The target was a DUF3291 domain-containing protein from unclassified Acidobacteriota, possibly a single domain of it.

Target sequence: MTHISATRLHVRSKLYFLQFQIYVLRCWLQLKRSKGFRGGILGGDAQGGAWTITLWDSDADMRAFRNSGAHRGAMPHLLNWCDEASYAHWTAEAPAIPSMEEAHQRVSTSGKISKVNHPSAAQAAGRTVSEGLPRVGLTLKPRA

Starting antibody Fv, numbered sequentially along each chain: VH: QVQLQESGAEVMKPGASVKISCKATGYTFKKSVIEWVKQRPGHGLEWIGEIYSINGETYYNEKFKGKATFTADTSSNTAYMQLSSLTSEDSAVYYCARTHKKKIYWGQGTTLTVSS VL: DIELTQSPATLSVTPGDSVSLSCRASQSIYYSLHWYQQKSHESPRLLIKYANALESGIPSRFSGSGSGTDFTLSINSVETEDFGMYFCQQSQKRPRTFGGGTKLEIK

Predicted complex (target, then binder):
């Protein structure tokens, strides 16, 4: 079984954008070396939301990535930088990257809100995605 | 249990204004989206717009801009929709619907009759 | 605005029959299509969200399918309590829009 994670983050101000991009890059480098990582996508939506979809051999491998290195170090800052944060986790029989349509549907129907310090009105109401479909920006591959 | 109670039926003259209330009981009104929907026989359901109760942010269907105005009062857990410059076209049942964390609850509807 | 066209306008059936209701969007709304039931003199009741996700408390005889522009609500073995109006609604773009409805009535 392949474990899939989709996350959407929206940065609340242009003031944090450069810092956010630096952490995205550092998390990307960590991700490429992470045990059980099988590929993913970075994307964006029309409201400026940043989408990350990752494929894992196990839920434990995914959690180990989240709780270590640059990603762990980024978490306190993301609480302040973002006004929207949501995610969905699911499984599939084959290790195929889902379409953005599927990722959007998963977050919309069964997605969960992650805490942020300065929630938007939509985040406070529990809306997990904005209008519109995200587009693929970059495909992520594990290190060989 | 979350319940929405709308204000009672109204009979109004053309040119008047009316304010329909939508009172929530239960938890978490201040972290809600309140949506308003118009239903007329033969015209189906029309989305009027929405308001976020936490900060008063609103989005209106262009057809209802200038006609409908939303407010929310978190201290009374009540959302309001004011309809101005009433005409016979405004005669309808008006619903409020509250959404929080992917659950939606509907009010019972408010019948508005505008007669000349 | 995104238009939703429902068909047929009326379905006359006997309890126990299985039926399908169609909703067609004027442009792709991907999976952002929701189904409501409305009985006479009652508020709308959400049945299906995001094309195929059954709302909690809704009987499993209801199911939804489709994506893009073509969507179907299916009722397996209609019961007497299922008669009424059925509306589709899209949430892909503001303004939200509704279909014209399908009336499910006893034959």
């Amino acid at each position: 079984m392949t474990h899939i994670s989709a996350t959407r983050l929206h940065v609340r101000s242009k003031l944090y954008f450069l810092q956010f991009q630096i952490y995205v890059l550092r998390c990307w480098l960590q991700l490429k070396r992470s045990k059980g990582f099988r590929g993913g996508i970075l994307g964006g939506d029309a409201q400026g939301g940043a989408w990350t979809i990752t494929l894992w051999d196990s839920d434990a491998d995914m959690r180990a990535f989240r709780n270590s290195g640059a990603h762990r170090g980024a978490m306190p800052h993301l609480l302040n930088w973002c006004d929207e944060a949501s995610y969905a986790h699911w499984t599939a029989e084959a290790p195929a990257i889902p379409s953005m349509e599927e990722a959007h549907q998963r977050v919309s129907t069964s997605g969960k809100i992650s805490k942020v310090n300065h929630p938007s009105a939509a985040q406070a109401a529990g809306r997990t995605v904005s209008e519109g479909l995200p587009r693929v920006g970059l495909t992520l591959k594990p290190r060989a | 249990q979350v319940q929405l109670q709308e204000s009672g039926a109204e009979v109004m003259k053309p040119g008047a204004s009316v304010k329909i209330s939508c009172k929530a009981t239960g938890y978490t009104f201040k972290k809600s989206v309140i949506e308003w929907v118009k239903q007329r026989p033969g015209h189906g359901l029309e989305w009027i717009g929405e308001i976020y109760s936490i900060n008063g942010e609103t989005y209106y269907n262009e057809k209802f801009k200038g006609k409908a105005t939303f407010t929310a009062d978190t201290s009374s857990n009540t959302a309001y929709m004011q309809l101005s410059s009433l005409t016979s076209e405004d005669s309808a049942v008006y619903y409020c619907a509250r959404t929080h964390k992917k659950k939606i609850y509907w009010g019972q509807g408010t019948t508005l009759t505008v007669s000349s | 605005d995104i238009e939703l066209t429902q068909s047929p306008a009326t379905l006359s059936v006997t309890p126990g029959d299985s039926v399908s209701l169609s909703c067609r969007a004027s442009q792709s709304i991907y999976y952002s299509l929701h189904w409501y039931q409305q009985k006479s003199h009652e508020s709308p009741r959400l049945l299906i969200k995001y094309a195929n996700a059954l709302e909690s408390g809704i009987p499993s005889r209801f199911s939804g399918s489709g994506s893009g522009t073509d969507f179907t609500l299916s009722i397996n073995s209609v019961e007497t309590e299922d008669f009424g109006m059925y509306f589709c609604q899209q949430s892909q773009k503001r303004p939200r829009t509704f279909g014209g409805g399908t009336k499910l009535e006893i034959k």

All structures and binding effects described here were predicted by computation, and none was measured in the laboratory.

The first mutant combined H:Y52->W + L:K93->F (H: and L: mark the antibody's heavy and light chains; target residues have no prefix). H:Y52, in CDR-H2, lay against the helical residues A121, A122 and A125 and hydrogen-bonded to R127, while L:K93 only grazed E131. Predicted binding was greatly reduced. The mutant could not be placed reliably on the target, so neither enlarged ring could be singled out as the cause.

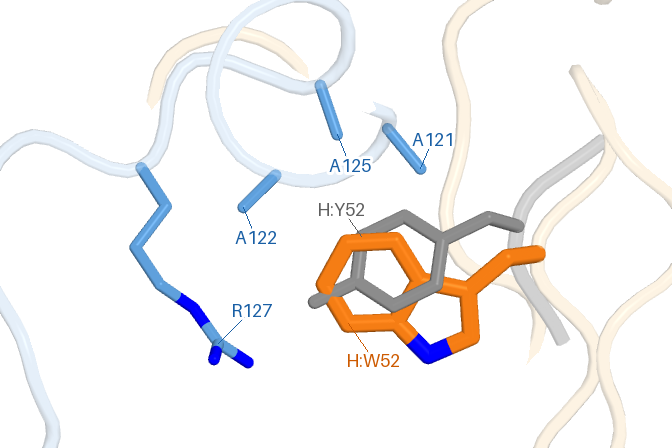
H:Y52->W near A121, A122, A125 and R127, with the old side chain gray, the new one orange and target residues blue. Dashes in these pictures mark polar contacts in a single prediction; only those that persist from model to model count as bonds in the text.

H:E50->P replaced a glutamate that formed a salt bridge with R127, in a target loop. This mutant came out far behind the starting design in the prediction. Proline made no lasting contact, and the H:Y52 hydrogen bond to R127 also vanished, although L:Q92 gained a backbone hydrogen bond with G132. Removing the arginine's charge partner probably did the damage, perhaps compounded by proline's constraint on the backbone.

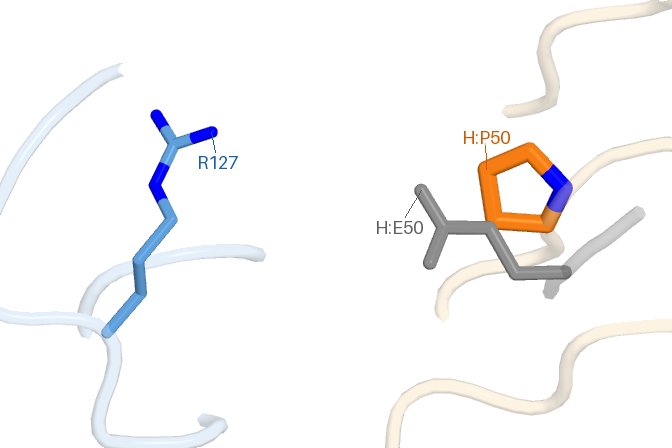
H:E50->P shown with R127.

H:V33->I + H:Y52->E altered the CDR-H1 valine resting against R127 and the tyrosine covering the three alanines. The modelled interface deteriorated sharply, leaving no dependable binding geometry. A carboxylate is plausibly a poor cover for alanine methyl groups, but the larger isoleucine may also have contributed.

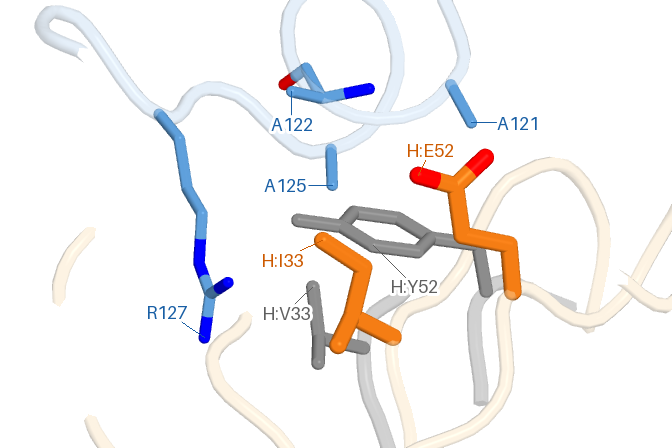
H:V33->I + H:Y52->E laid onto the starting design's pose, with A121, A122, A125 and R127.

In H:Y52->V + L:Q92->L, the same tyrosine was changed along with a CDR-L3 glutamine that brushed E131, G132 and L133. The pair was predicted to be strongly deleterious, and its position on the target was uncertain. Valine is nonpolar but may have been too short to span the alanine patch.

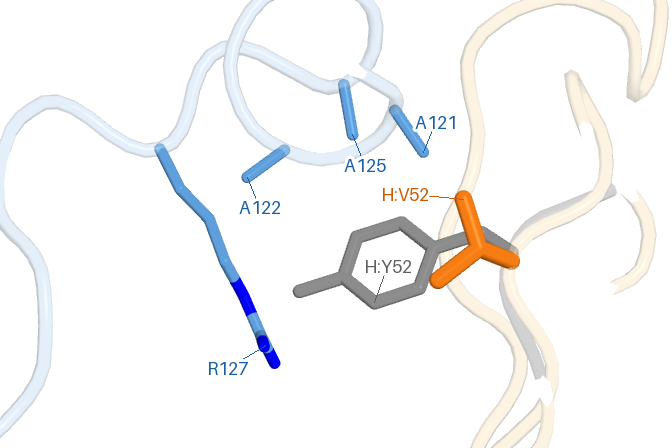
H:Y52->V laid onto the starting design's pose, with A121, A122, A125 and R127.

H:V33->R changed only the valine that lay against R127. Predicted binding fell steeply. The new arginine made just a glancing contact with A125, and the salt bridge from H:E50 to R127 was lost. A long, positive side chain probably crowded or repelled the target's own arginine.

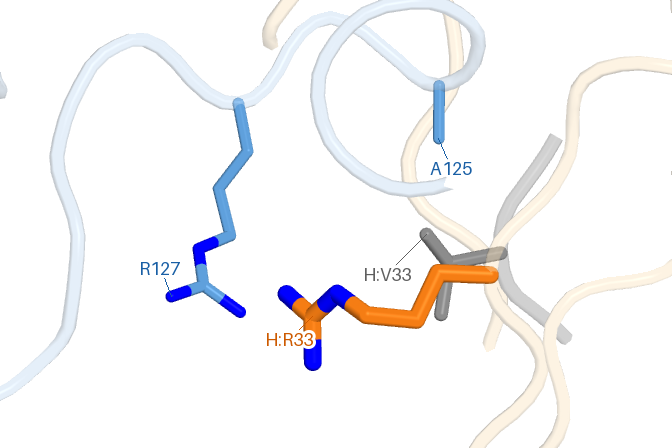
H:V33->R shown with A125 and R127.

H:Y52->N + L:R96->S replaced the tyrosine on the alanine patch and a CDR-L3 arginine that formed a salt bridge with E131 but sat near the like-charged R127. The mutant finished far behind in the prediction, with no trustworthy pose. Any relief of repulsion was presumably outweighed by losing the ring, the salt bridge or both.

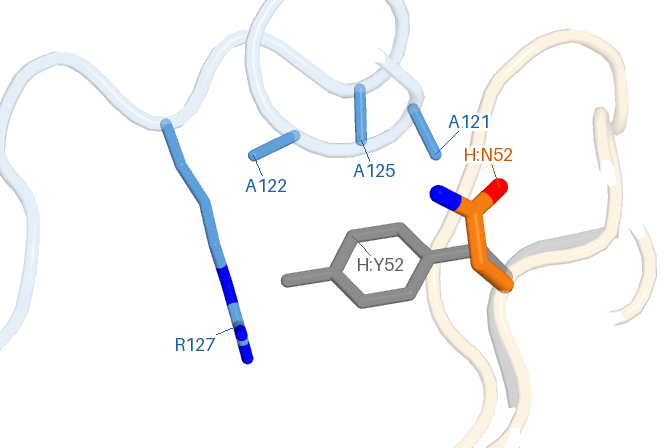
H:Y52->N laid onto the starting design's pose, with A121, A122, A125 and R127.

H:S32->W + H:T99->V changed two residues, in CDR-H1 and CDR-H3, that each touched A125 only lightly. The modelled interface deteriorated badly. Neither replacement made closer contact, and although H:E35 gained a salt bridge with R127, H:K101 lost its backbone hydrogen bond with A125. The nonpolar substitutions may have shifted CDR-H3 without supplying useful packing.

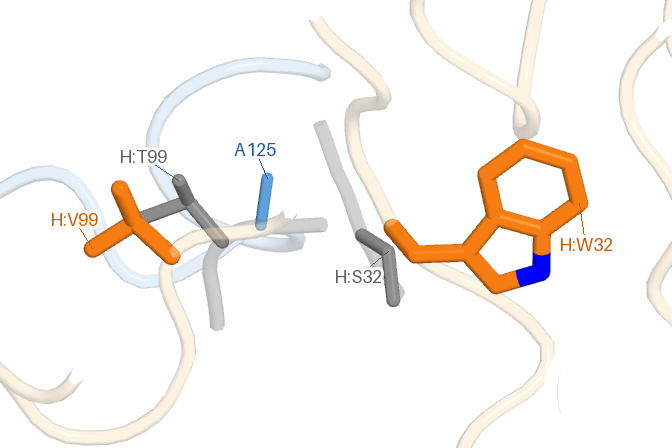
H:S32->W + H:T99->V shown with A125.

H:T99->E put an acid in place of that same threonine at the edge of A125. This mutant came out ahead in the prediction and became the current lead. H:E99 lay against R127 and formed a salt bridge with it, as did H:E35. Because the H:E35 bridge had also appeared in the unsuccessful valine-containing mutant, the direct charge pairing from position 99 was the likelier source of the gain.

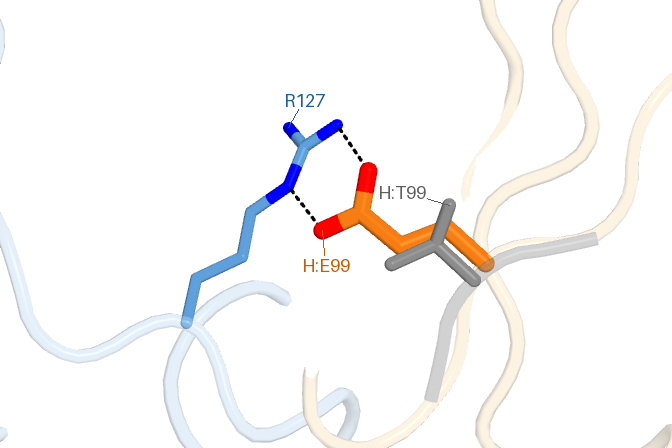
H:T99->E shown with R127.

On this background, H:Y52->F + L:Q92->L removed the hydroxyl from the tyrosine that contacted the alanines and R127, and replaced a glutamine skimming H104, E131 and G132. Predicted binding was improved, and both mutations entered the current lead. H:F52 kept contact with A121 and A122, though not with A125 or R127. L:L92 nestled against G132 and L133 and made a backbone hydrogen bond with G132, while L:R94 gained a salt bridge with E131. The tyrosine hydroxyl was thus dispensable here, and leucine plausibly suited the nonpolar L133, but their separate effects were unknown.

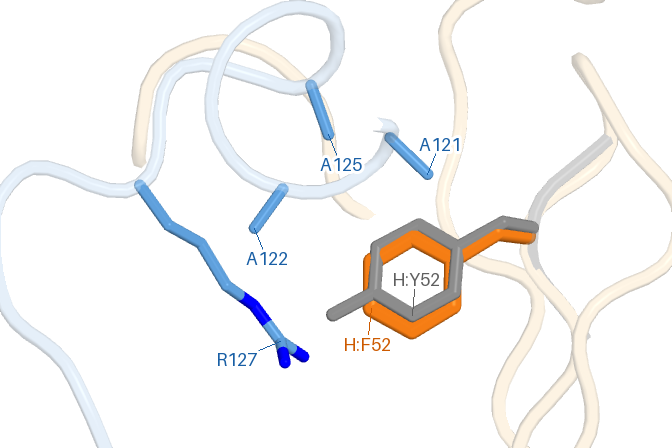
H:Y52->F shown with A121, A122, A125 and R127.

H:N55->Q + H:K102->S changed an asparagine at the fringe of A121 and a CDR-H3 lysine that lay along T128 and hydrogen-bonded to it and to the S108 backbone. The combination was predicted to be highly deleterious. H:Q55 contacted A121 and bonded to its backbone, and H:H100 bonded to the A125 backbone, but H:S102 scarcely reached S108. Serine was probably too short to link S108 and T128 as lysine had.

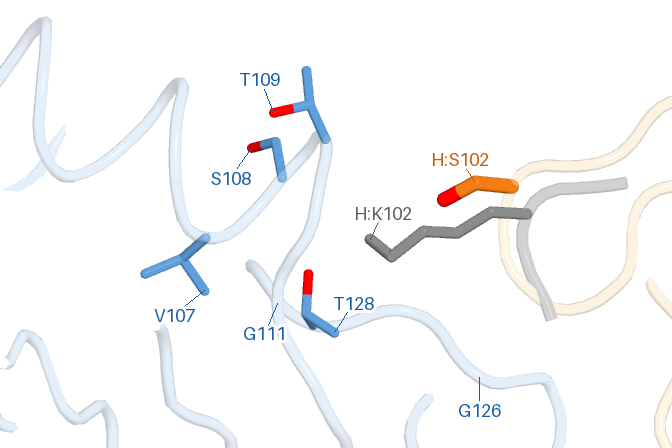
H:K102->S with nearby target residues, including S108, T109 and T128.

H:F52->W enlarged the ring resting on A121 and A122. It fell far behind the current lead in the prediction. Tryptophan kept those contacts and reached R127, but that arginine lost its contact with H:V33 and its salt bridges with H:E35 and H:E50. A new contact between L:A53 and T109 did not compensate. The bulky indole apparently disturbed the seating of R127, which might also explain the first mutant's result.

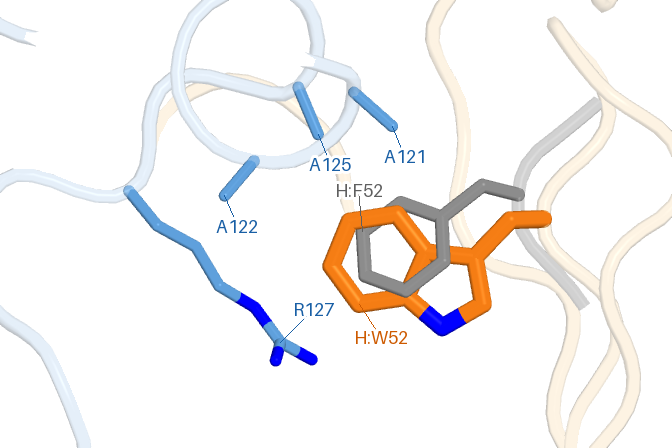
H:F52->W shown with A121, A122, A125 and R127.

H:N55->F + L:S32->T changed residues in marginal contact with A121 and H104, respectively. Predicted binding was reduced. H:F55 settled against A121, whereas L:T32 had no steady partner. Neighbouring residues gained contacts with R127, A124 and the H104 backbone, but L:Y50 and L:N52 lost their hydrogen bonds to Q105. These mixed changes did not clearly explain the decline.

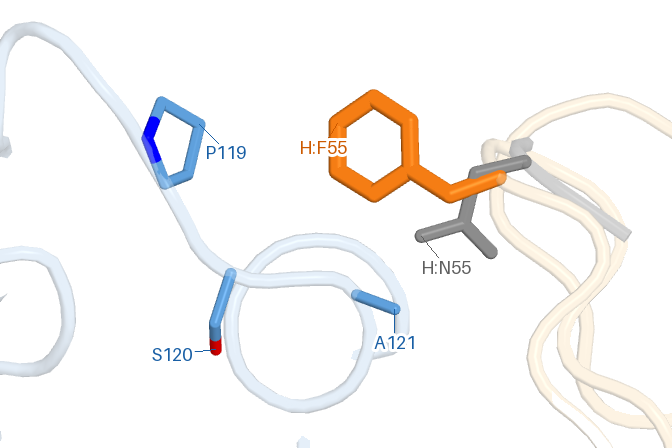
H:N55->F shown with P119, S120 and A121.

H:F52->G + L:L92->E removed the ring on A121 and A122 and put an acid in place of the leucine against G132 and L133. The modelled interface deteriorated greatly. Glycine hardly met A121, and L:Y50 lost its bond to Q105, despite added heavy-chain contacts with A124, A125 and R127. L:E92 kept the G132 contacts and exchanged packing against L133 for a hydrogen bond to its backbone. Lost nonpolar contact at either site could have been responsible.

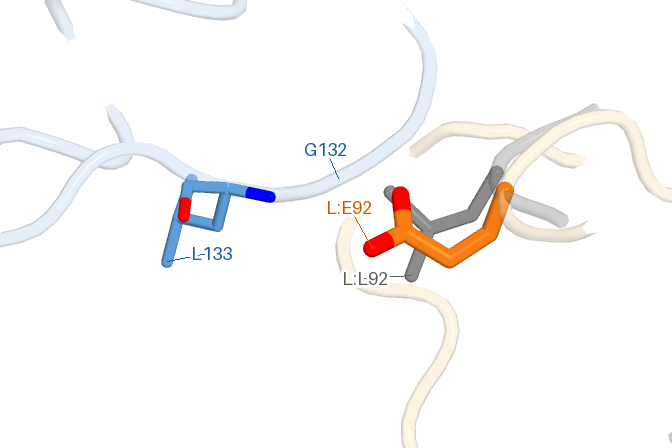
L:L92->E shown with G132 and L133.

L:Y30->S + L:Y31->H replaced two CDR-L1 tyrosines. The first hydrogen-bonded to E101 and lay against it and L133, while the second lay against E101 and Q105. The pair was predicted to be beneficial and was carried into the current lead. L:S30 still touched E101 and L133, and L:H31 both contacted and hydrogen-bonded to Q105. H:F52 regained A125 and L:K93 met G132. The Q105 bonds from L:Y50 and L:N52 disappeared, so they were evidently not essential here. Smaller polar side chains may have fitted this polar helix face better, though neither mutation was tested alone.

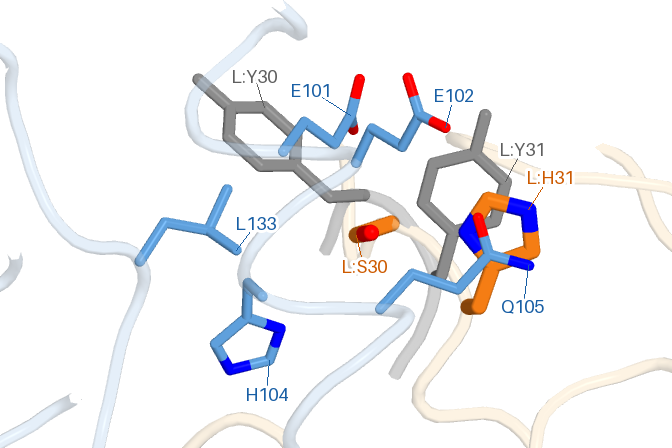
L:Y30->S + L:Y31->H with nearby target residues, including E101, Q105 and L133.

H:K102->Y + L:L92->Q replaced the lysine linking S108 and T128 and reverted the leucine against G132 and L133. The mutant came out far behind in the prediction. H:Y102 contacted R127 and bonded to the backbones of T128 and V129, but had no link to S108. L:Q92 held G132 and lost L133. The Q105 bonds from L:Y50 and L:N52 returned, while H:K31 lost A124 and L:K93 lost G132. As with serine at position 102, the missing S108 link was a plausible cause, although the reversion may have shared the blame.

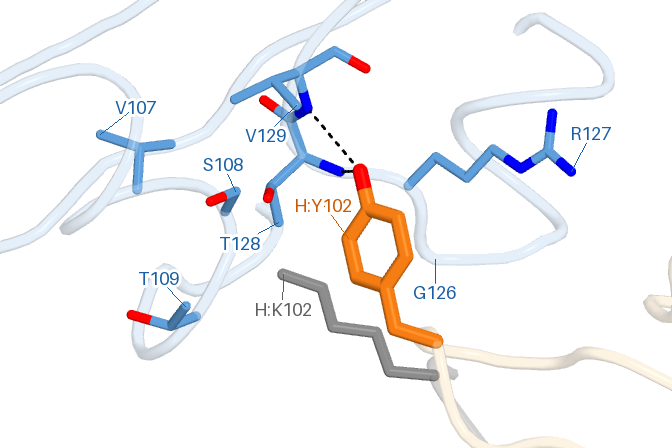
H:K102->Y with nearby target residues, including S108, R127, T128 and V129.

The best design overall carried H:Y52->F + H:T99->E + L:Y30->S + L:Y31->H + L:Q92->L. Its predicted binding was greatly improved over the start, and its interface was modelled with confidence.

Final sequence: VH: QVQLQESGAEVMKPGASVKISCKATGYTFKKSVIEWVKQRPGHGLEWIGEIFSINGETYYNEKFKGKATFTADTSSNTAYMQLSSLTSEDSAVYYCAREHKKKIYWGQGTTLTVSS VL: DIELTQSPATLSVTPGDSVSLSCRASQSISHSLHWYQQKSHESPRLLIKYANALESGIPSRFSGSGSGTDFTLSINSVETEDFGMYFCQQSLKRPRTFGGGTKLEIK

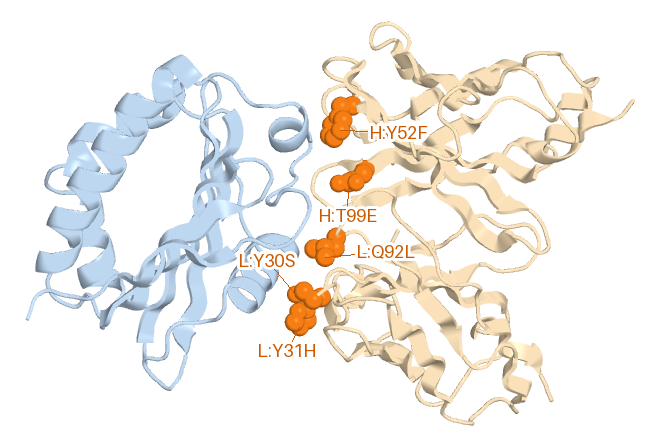
The final complex, with the target pale blue, the antibody pale orange and side chains differing from the start as orange spheres.

For this target, the predictions favored surrounding R127 with acids at H:35, H:50 and H:99, with a compact valine alongside at H:33. The alanine patch of A121, A122 and A125 was best covered by a six-membered aromatic ring at H:52, flanked by H:I54 and H:K31. CDR-H3 contributed the H:K101 backbone bond to A125 and a long hydrogen-bond donor, lysine, at H:102 between S108 and T128. On the light chain, the favored arrangement had small polar residues at L:30 and L:31 facing E101 and Q105, L:Y50 against S108 and T109, leucine at L:92 against G132 and L133, and arginines at L:94 and L:96 paired with E131.

The predictions argued most directly against proline at H:50, arginine at H:33 and tryptophan at H:52, each of which disrupted contacts with R127. Less conclusively, since they were tested only in pairs, they disfavored nonaromatic residues at H:52, replacement of H:K102, larger side chains at H:55 and polar ones at L:92.